# Antibody mutations at the surface of a PIN domain protein

The target, a PIN domain-containing protein from Halobacteria: MKVLFDAEALVAFAFDEPGADAVEDVLDDVYNGDVNGYVTTVNLAEFRYVAARLRSAERADAHIAHLERMGVVTYGIDDVWKRASDLKTEYTLSLGDAYALAAAKEEDAGKSEVVLLVGADDDYDELEDTEEFGHLIERFREVSD

The starting antibody Fv: VH: QVQLQESGPGLVKPSETLSLTCTVSGFSISRARWHWVRQAPGKGLEWLGVITKSGTTYYNTPFTSRLTISVDTSKNQFSLKLSSVTAADTAVYYCARERLMALLHWGQGTLVTVSS VL: EIVLTQSPDFQSVTPKEKVTITCRASQSVFDFLHWYQQKPDQSPKLLIKHASKLQSGIPSRFSGSGSGTDFTLTINSLEAEDAATYYCQQTLGWVSTFGQGTKLEIK

A model of the two together, with the target as the first chain:
């Protein structure tokens, strides 16, 4: 099984936001080798600047080092950028969300079980209802608003 | 249920090598990072080192020349060797399993006395 | 080396009181700080991870707070079984350190 983390999931874990326990359980599965965990370079960059704005660049880098220690691997974007562009054109997605979904779709083609772990972001609402993407999307926290 | 148990000689002569083994049950040793921590009588906890899933080791600075941590996956065990011991190395030695940076599971501890 | 200094070294406390123990790091460890309880003749037990997150199975009277260099463990309404020594641990990098410990005794 493969899991891709969006930036919101990583922020929730790092700063103990709502849903952090669910992300922690997934990270424990990655740590134990039961699940392969990934973050795209774009989502990692997004995590870094969000964490830097909330606290500091040094704290953001410390959290990134600890994600690597837990076994999370950076997913290269060279093979998925066109798909990400198409998704951004077709749907109302942030660039980070488009890359996360593109990477998840690329790995889904390999017949592996794949989930993209996302927060309460409305951007995924219309995609969850599609046959093409709905099975890829797993929320770690509910929409509360 | 994850369990850790330290074993080894309780008495070691000065200048010799202290050797301990931690036997792990209920969890595969290849799936975690494993730590050694010691506590001299009446003193606080002292972190000694860790071995990662890949076999990379990191040691507390004073111990880098004397300490070796290793894994035997076939026996589901990891080990501590501390060379050239003195009376200052007399302590209770604990093995521990790391979960997401914190030490969640601990052995019962074993007292090792360094004495002639 | 990152030095963790706990305060107080020792405290005699009455049941049902609120107890506060502090841990100060010589440099920022962000939130990579954990708290352990050790009762006489027992192994340490994880209480709080990542500064403030209560470990599963630990009573809710325990809480942790702080980030950077200043951290606090709080026991709200102390119970007799809480008589123990408490340690903080930092895990910012691969090389870890513990604080010197804080011993709590019940009057």
């Amino acid at each position: 099984m493969k899991v891709l983390f969006d930036a919101e999931a990583l922020v929730a874990f790092a700063f103990d936001e709502p849903g952090a326990d669910a992300v922690e359980d997934v990270l424990d599965d990655v740590y134990n080798g039961d699940v392969n965990g990934y973050v795209t370079t774009v989502n990692l960059a997004e995590f870094r600047y969000v964490a830097a704005r909330l606290r500091s660049a040094e704290r953001a880098d410390a959290h990134i080092a600890h994600l690597e220690r837990m076994g999370v691997v950076t997913y290269g974007i060279d093979d998925v950028w066109k798909r990400a562009s198409d998704l951004k054109t077709e749907y109302t997605l942030s660039l980070g969300d488009a890359y996360a979904l593109a990477a998840a779709k690329e790995e889904d083609a390999g017949k592996s079980e794949v989930v993209l772990l996302v927060g309460a972001d409305d951007d995924y609402d219309e995609l969850e209802d599609t046959e093409e993407f709905g099975h890829l999307i797993e929320r770690f926290r509910e929409v509360s608003d | 249920q994850v369990q850790l148990q330290e074993s080894g000689p309780g008495l070691v002569k000065p200048s010799e090598t202290l050797s301990l083994t931690c036997t792990v049950s209920g969890f595969s040793i290849s799936r975690a990072r494993w730590h050694w921590v010691r506590q001299a009588p009446g003193k606080g906890l002292e972190w000694l080192g860790v071995i990662t899933k890949s076999g990379t080791t990191y040691y507390n600075t004073p111990f880098t020349s004397r300490l070796t941590i290793s894994v035997d996956t076939s026996k589901n065990q990891f080990s501590l060797k501390l060379s050239s011991v003195t009376a200052a190395d007399t302590a209770v030695y604990y093995c521990a399993r790391e979960r997401l940076m914190a030490l969640l599971h601990w052995g019962q501890g074993t007292l090792v006395t360094v004495s002639s | 080396e990152i030095v963790l200094t706990q305060s107080p070294d020792f405290q005699s406390v009455t049941p049902k009181e609120k107890v506060t123990i502090t841990c100060r790091a010589s440099q920022s460890v962000f939130d990579f700080l954990h708290w352990y309880q050790q009762k006489p003749d027992q192994s340490p037990k994880l209480l709080i991870k990542h500064a403030s997150k209560l470990q599963s199975g630990i009573p809710s009277r325990f809480s942790g707070s702080g980030s950077g260099t200043d951290f606090t463990l709080t026991i709200n309404s102390l119970e007799a079984e809480d008589a123990a020594t408490y340690y903080c641990q930092q895990t910012l990098g691969w090389v870890s350190t513990f604080g010197q410990g804080t011993k709590l005794e019940i009057k």

The site was largely helical. One stretch of the target presented Glu24, Asp28, Tyr31 and Asn32, with Asp34 in an adjoining loop, and another presented Glu58, Arg59, Ala62, His63, His66, Arg69 and Met70.

Antibody residues are marked HC (heavy chain) or LC (light chain) and numbered sequentially along each chain; unmarked residues belong to the target. All structures and binding outcomes here were computed, and none was measured.

## LC F30W and LC K53N

LC Phe30 lay against Glu58, Arg59 and Ala62, while LC Lys53 formed salt bridges with Asp21 and Glu24. Mutating both made the modelled interaction much weaker, and the antibody could not be placed reliably. A bulkier ring, the lost charge or both may have been responsible.

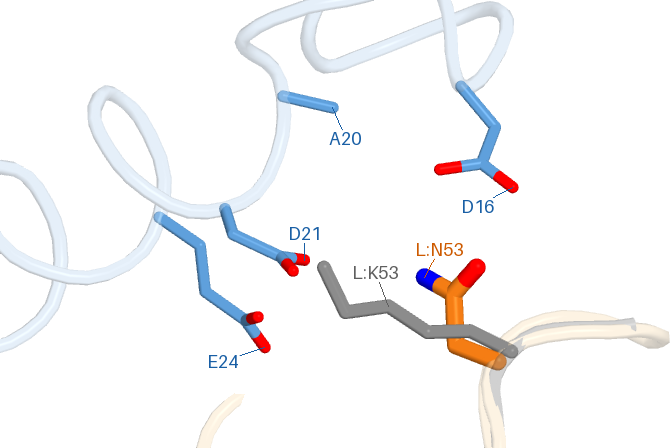
LC K53N overlaid on the earlier pose, with the old side chain gray, the new one orange and target residues, including Asp21 and Glu24, blue. Throughout, dashed lines are the polar contacts of just the one model drawn; some don't hold up in repeat predictions, and the text doesn't count them.

## HC K53F and HC R97N

HC Lys53 hydrogen-bonded to the backbone of Tyr31, and HC Arg97 to Asn32. The modelled interaction was about unchanged, so the starting design was kept. HC Phe53 only grazed Tyr31, and HC Asn97 had no lasting contact. Neither hydrogen bond seemed essential, although opposing effects could have cancelled.

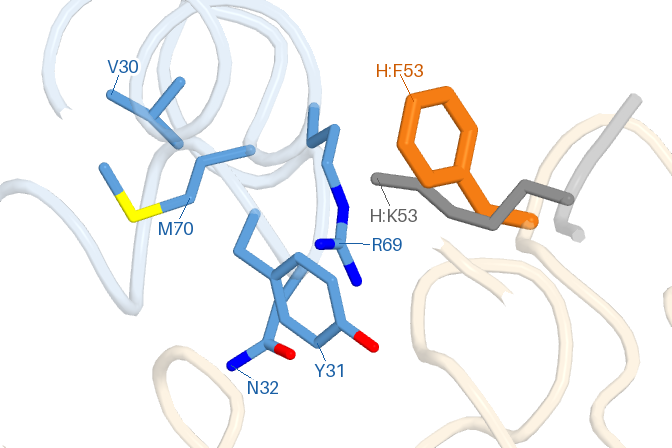
HC K53F with Tyr31, Asn32 and Arg69.

## LC F32R

The ring of LC Phe32 rested on Ala62, His63 and His66. With arginine there, the modelled interaction became far weaker. No dependable pose emerged, but a flexible, charged side chain was probably a poor substitute for a flat ring against alanine and histidines.

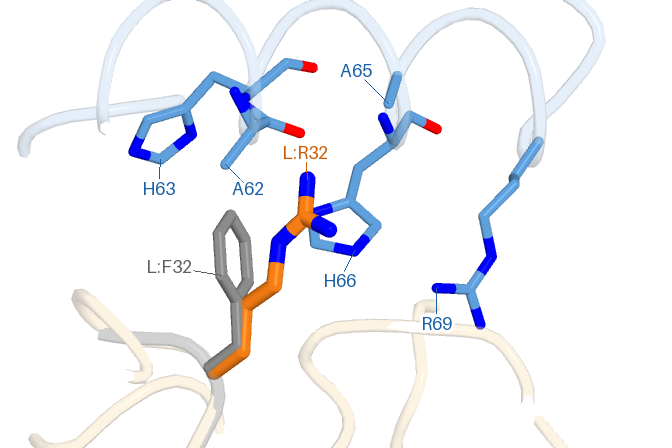
LC F32R overlaid on the earlier pose, near Ala62, His63 and His66.

## HC R31S and HC R97E

HC Arg31 touched Asn32 and paired with Asp34, while HC Arg97 hydrogen-bonded to Asn32. The modelled interaction grew much stronger, and this mutant became the best design so far.

HC Ser31 stayed against Asn32 and hydrogen-bonded to its backbone. HC Glu97 made no persistent target contact, but HC Arg99 gave up Glu24 to lie against Tyr31 and bond to Asn32. Reversing a nearby charge may have helped position that arginine, though neither mutation was tested alone.

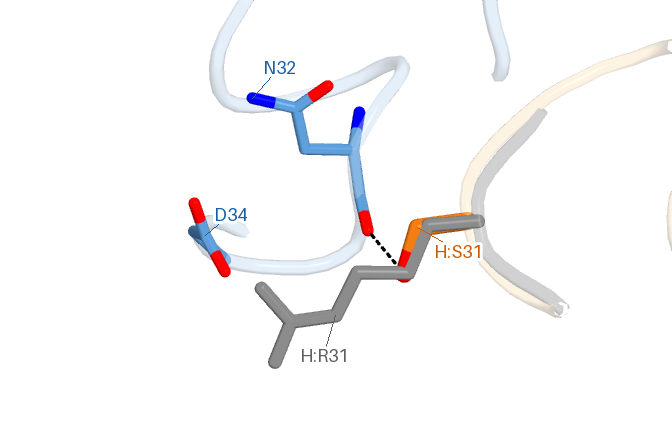
HC R31S beside Asn32 and Asp34.

## HC R99N

HC Arg99 now combined a salt bridge to Asp28 with its contacts on Tyr31 and Asn32. Asparagine weakened the modelled interaction sharply. It held no steady contact, and the antibody adopted a different pose, suggesting that arginine's reach and charge helped anchor the loop.

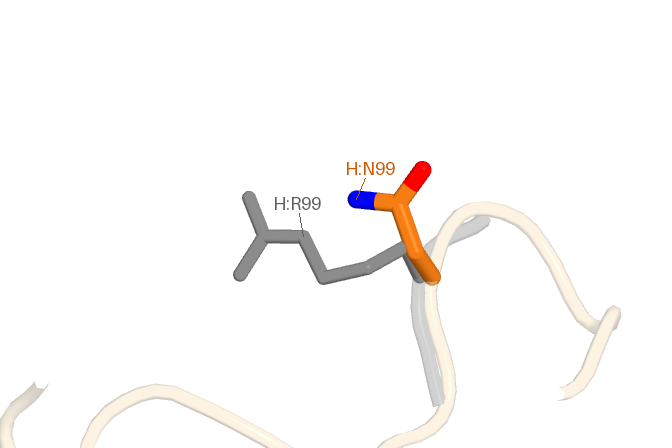
HC R99N, with the earlier antibody overlaid on the new pose and no target residue near enough to draw.

## HC R33H and HC R99N

HC Arg33 hydrogen-bonded to Tyr31 and the backbone of Arg69, but sat near the latter's positive charge. HC Arg99 engaged Asp28, Tyr31 and Asn32. Replacing both left the modelled interaction weaker.

HC Asn99 managed only a hydrogen bond to Asp28. HC His33 kept its predecessor's bonds and packed against Tyr31, and HC Glu98 gained a salt bridge to Arg69. The setback was smaller than with HC R99N alone, so histidine appeared to compensate in part.

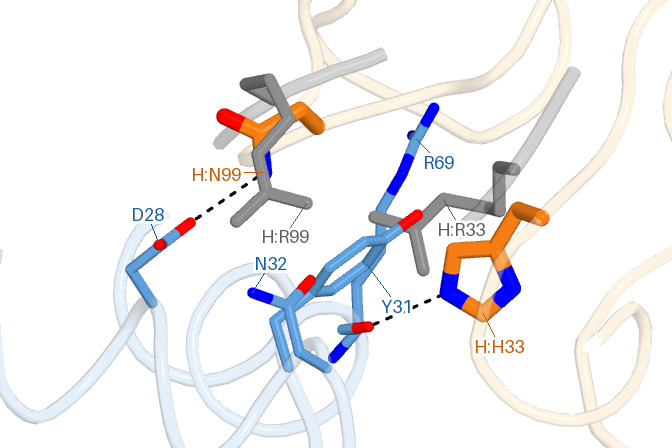
HC R33H and HC R99N with Asp28, Tyr31, Asn32 and Arg69.

## HC S31R and HC R33H

HC Ser31 contacted Asn32, and HC Arg33 still bonded to Tyr31 and the like-charged Arg69. This pair of mutations strengthened the modelled interaction, and both were carried forward.

The restored HC Arg31 regained its salt bridge to Asp34. HC His33 again preserved the hydrogen bonds and leaned on Tyr31, while HC Glu98 paired with Arg69. A mostly neutral histidine plausibly relieved repulsion around Arg69, although the returning arginine may also have contributed.

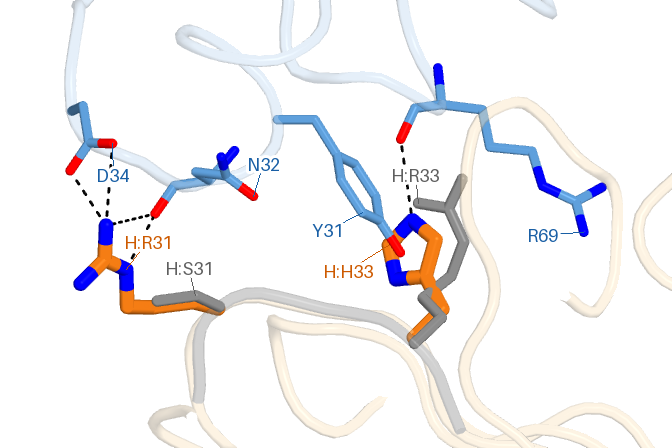
HC R33H and HC S31R with Tyr31, Asn32, Asp34 and Arg69.

## HC R99N and LC G93T

HC Arg99 spanned Asp28, Tyr31 and Asn32, and the backbone of LC Gly93 bonded to Arg69. The modelled interaction was much weaker than in the best design so far. LC Thr93 retained the backbone bond, whereas HC Asn99 only hydrogen-bonded to Asp28. Losing arginine was a likely cause, with a cost from threonine also possible.

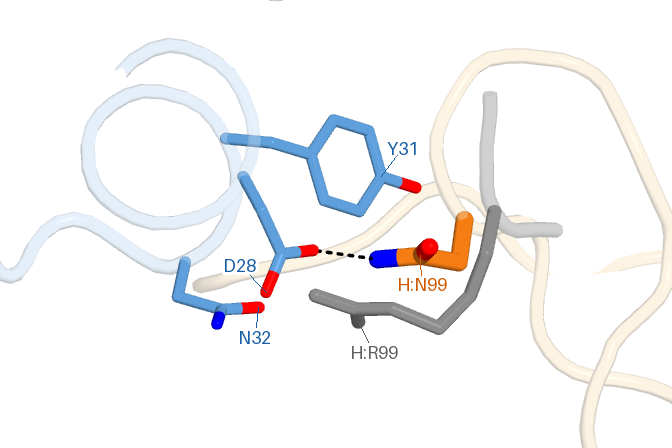
HC R99N near Asp28, Tyr31 and Asn32.

## HC M101H and LC W94L

HC Met101 touched His66 and Arg69, and LC Trp94 also lay against Arg69. A far weaker modelled interaction followed, with no trustworthy pose. Changing both neighbors may have disrupted the packing around Arg69, but their effects could not be separated.

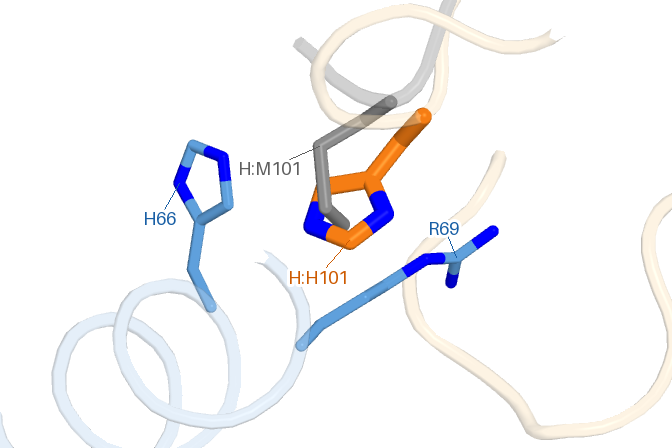
HC M101H overlaid on the earlier pose, beside His66 and Arg69.

## LC F30I and LC W94D

LC Phe30 covered Glu58, Arg59 and Ala62, while LC Trp94 flanked Arg69. The modelled interaction weakened greatly. LC Ile30 missed Ala62, LC Asp94 found no stable partner, and LC Gly93 lost its bond to Arg69. An acid at this position apparently could not replace a broad ring against arginine, though isoleucine may have shared the blame.

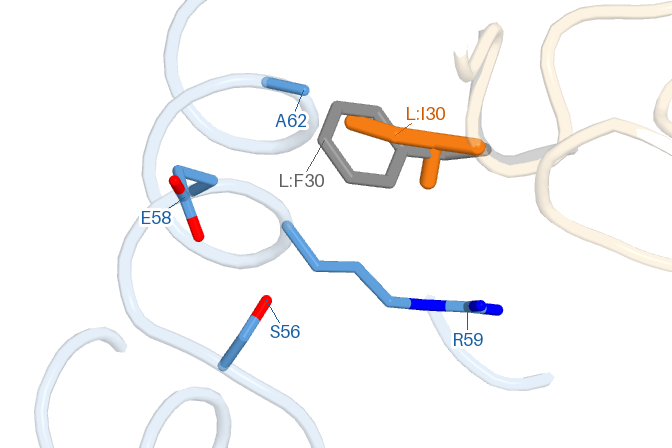
LC F30I with Glu58, Arg59 and Ala62.

## HC R31L and LC F32L

HC Arg31 engaged Asn32 and Asp34, and LC Phe32 sat on Ala62, His63 and His66. Leucine at both positions made the modelled interaction much weaker. HC Leu31 touched Asn32 without any polar bonds, and LC Leu32 reached only His66. Either the missing bonds or the reduced packing could have accounted for the drop.

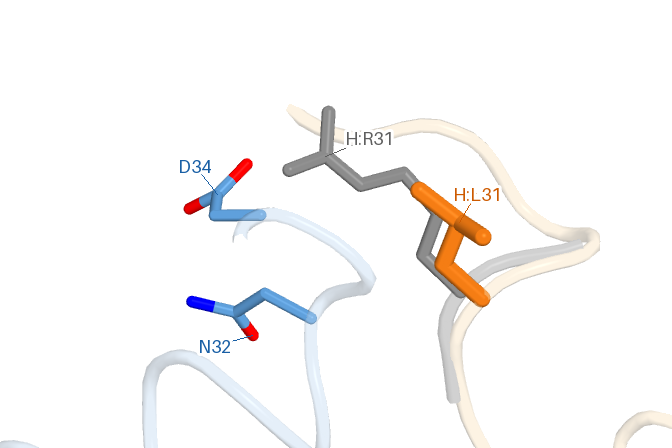
HC R31L beside Asn32 and Asp34.

## HC E98D

HC Glu98 bonded to Tyr31 through its backbone and to Arg69 through its carboxylate. Shortening it by one carbon left the modelled interaction far weaker. HC Asp98 kept the backbone bond but lost the salt bridge, and HC Lys53 no longer packed against Tyr31. With charge unchanged, reach was the likely difference.

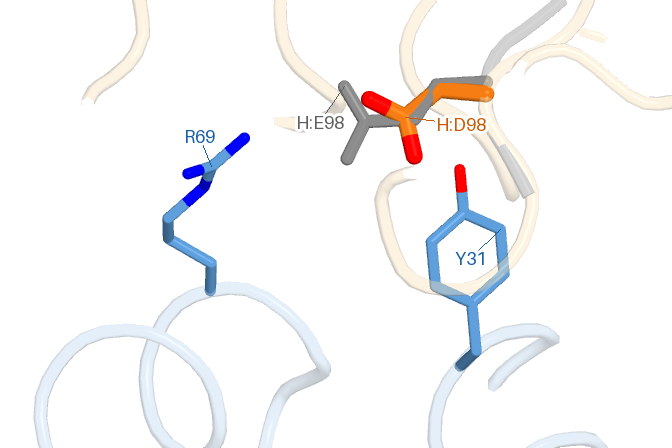
HC E98D with Tyr31 and Arg69.

## LC F30R and LC K53H

LC Phe30 contacted Glu58, Arg59 and Ala62, and LC Lys53 paired with Asp21 and Glu24. This mutant had a much weaker modelled interaction and no reliable placement. The new arginine may have repelled Arg59, while histidine would have offered the acidic residues little charge.

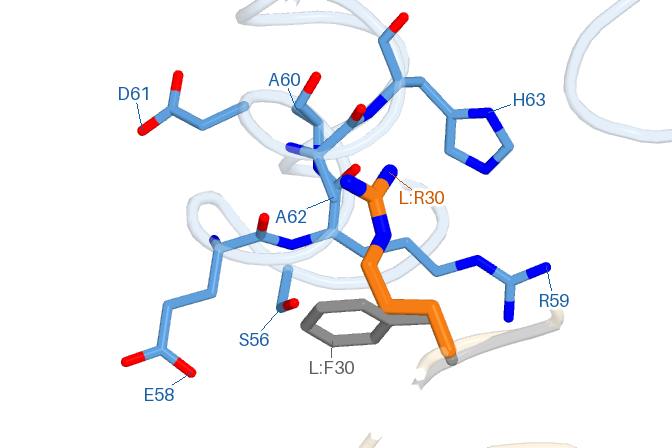
LC F30R overlaid on the earlier pose, near Glu58, Arg59 and Ala62.

## LC F32I and LC G93P

LC Phe32 met Ala62, His63 and His66, while LC Gly93 made a backbone bond to Arg69. The modelled interaction came out weaker. LC Ile32 retained only His66, and LC Pro93 scarcely reached Arg69, which bonded to the backbone of LC Thr91 instead. That exchange may have cushioned the loss of packing.

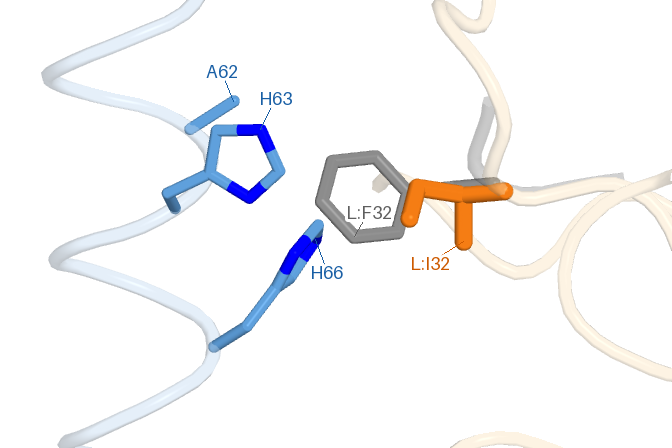
LC F32I with Ala62, His63 and His66.

## HC H35N and LC F30V

HC His35 only brushed Arg69, whereas LC Phe30 rested on Glu58, Arg59 and Ala62. Together, the mutations weakened the modelled interaction considerably. HC Asn35 had no regular contact, and LC Val30 touched Arg59 and His63. Tyr31 lost contacts with HC Ala32, HC His33 and HC Lys53, suggesting a disturbance beyond the mutated positions.

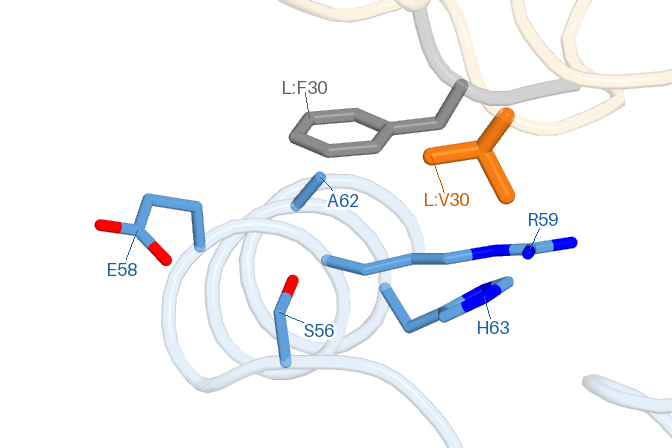
LC F30V with Glu58, Arg59, Ala62 and His63.

## HC R31Q

HC Arg31 lay against Asn32, bonded to its backbone and formed a salt bridge with Asp34. The modelled interaction held roughly steady, and the mutation was not kept. HC Gln31 still touched Asn32 and bonded to the backbone of Gly33, so the salt bridge seemed dispensable when another polar contact was available.

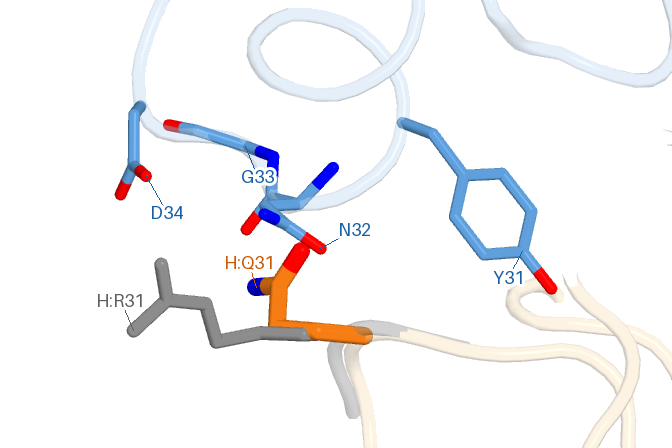
HC R31Q near Asn32, Gly33 and Asp34.

## HC M101D

HC Met101 packed against His66 and Arg69. Aspartate made the modelled interaction stronger, giving a new best design so far. HC Asp101 stayed against His66, hydrogen-bonded to it and formed a salt bridge with Arg69, while HC Leu100 gained packing on Asp28 and Tyr31. A carboxylate probably complemented histidine and arginine better than a nonpolar side chain had.

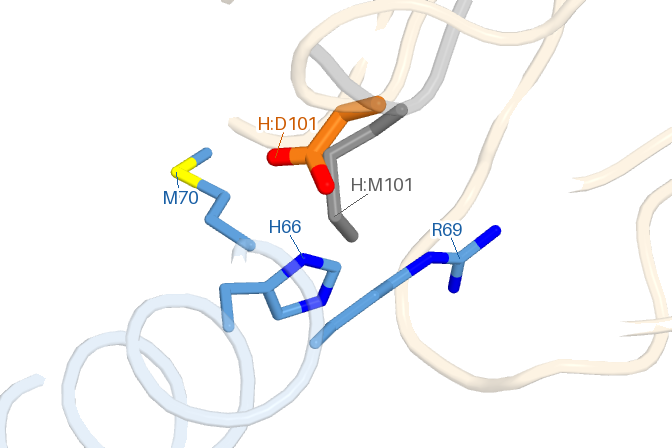
HC M101D with His66, Arg69 and Met70.

## The design with HC R33H, HC R97E and HC M101D

The best design overall: VH: QVQLQESGPGLVKPSETLSLTCTVSGFSISRAHWHWVRQAPGKGLEWLGVITKSGTTYYNTPFTSRLTISVDTSKNQFSLKLSSVTAADTAVYYCAEERLDALLHWGQGTLVTVSS VL: EIVLTQSPDFQSVTPKEKVTITCRASQSVFDFLHWYQQKPDQSPKLLIKHASKLQSGIPSRFSGSGSGTDFTLTINSLEAEDAATYYCQQTLGWVSTFGQGTKLEIK

With these mutations, its modelled interaction was much stronger than that of the starting design, and its interface was predicted with confidence.

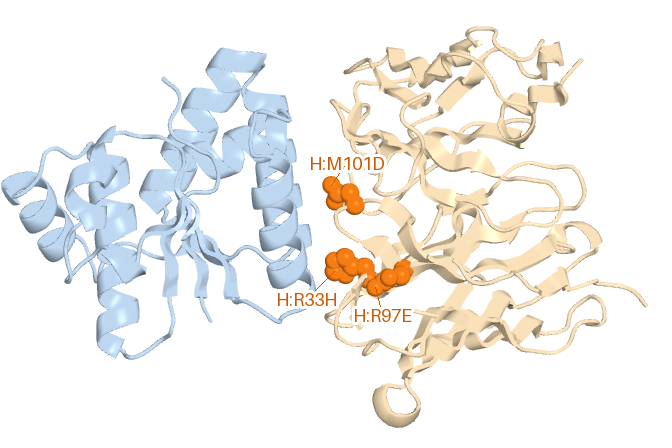
The final complex, with the target pale blue, the antibody pale orange and the side chains that differ from the start as orange spheres.

## What the predictions favored

Around Arg69, the predictions favored well-placed acids: glutamate at HC 98 and aspartate at HC 101, with histidine rather than arginine at HC 33. Negative charge alone was not enough, since aspartate at HC 98 or LC 94 formed no salt bridge.

Along Asp28, Tyr31 and Asn32, they favored arginine at HC 99, beside the packing of HC Leu100, which was never varied. HC Glu97 may have helped indirectly, and HC 31 accepted glutamine as well as arginine.

In the light chain, they favored keeping LC Phe30, LC Phe32 and LC Trp94 against the stretch from Glu58 to Arg69, although only LC Phe32 was mutated alone. The changes to avoid were replacing those rings, shortening HC Glu98 or HC Arg99, and placing positive charge at HC 33, next to Arg69.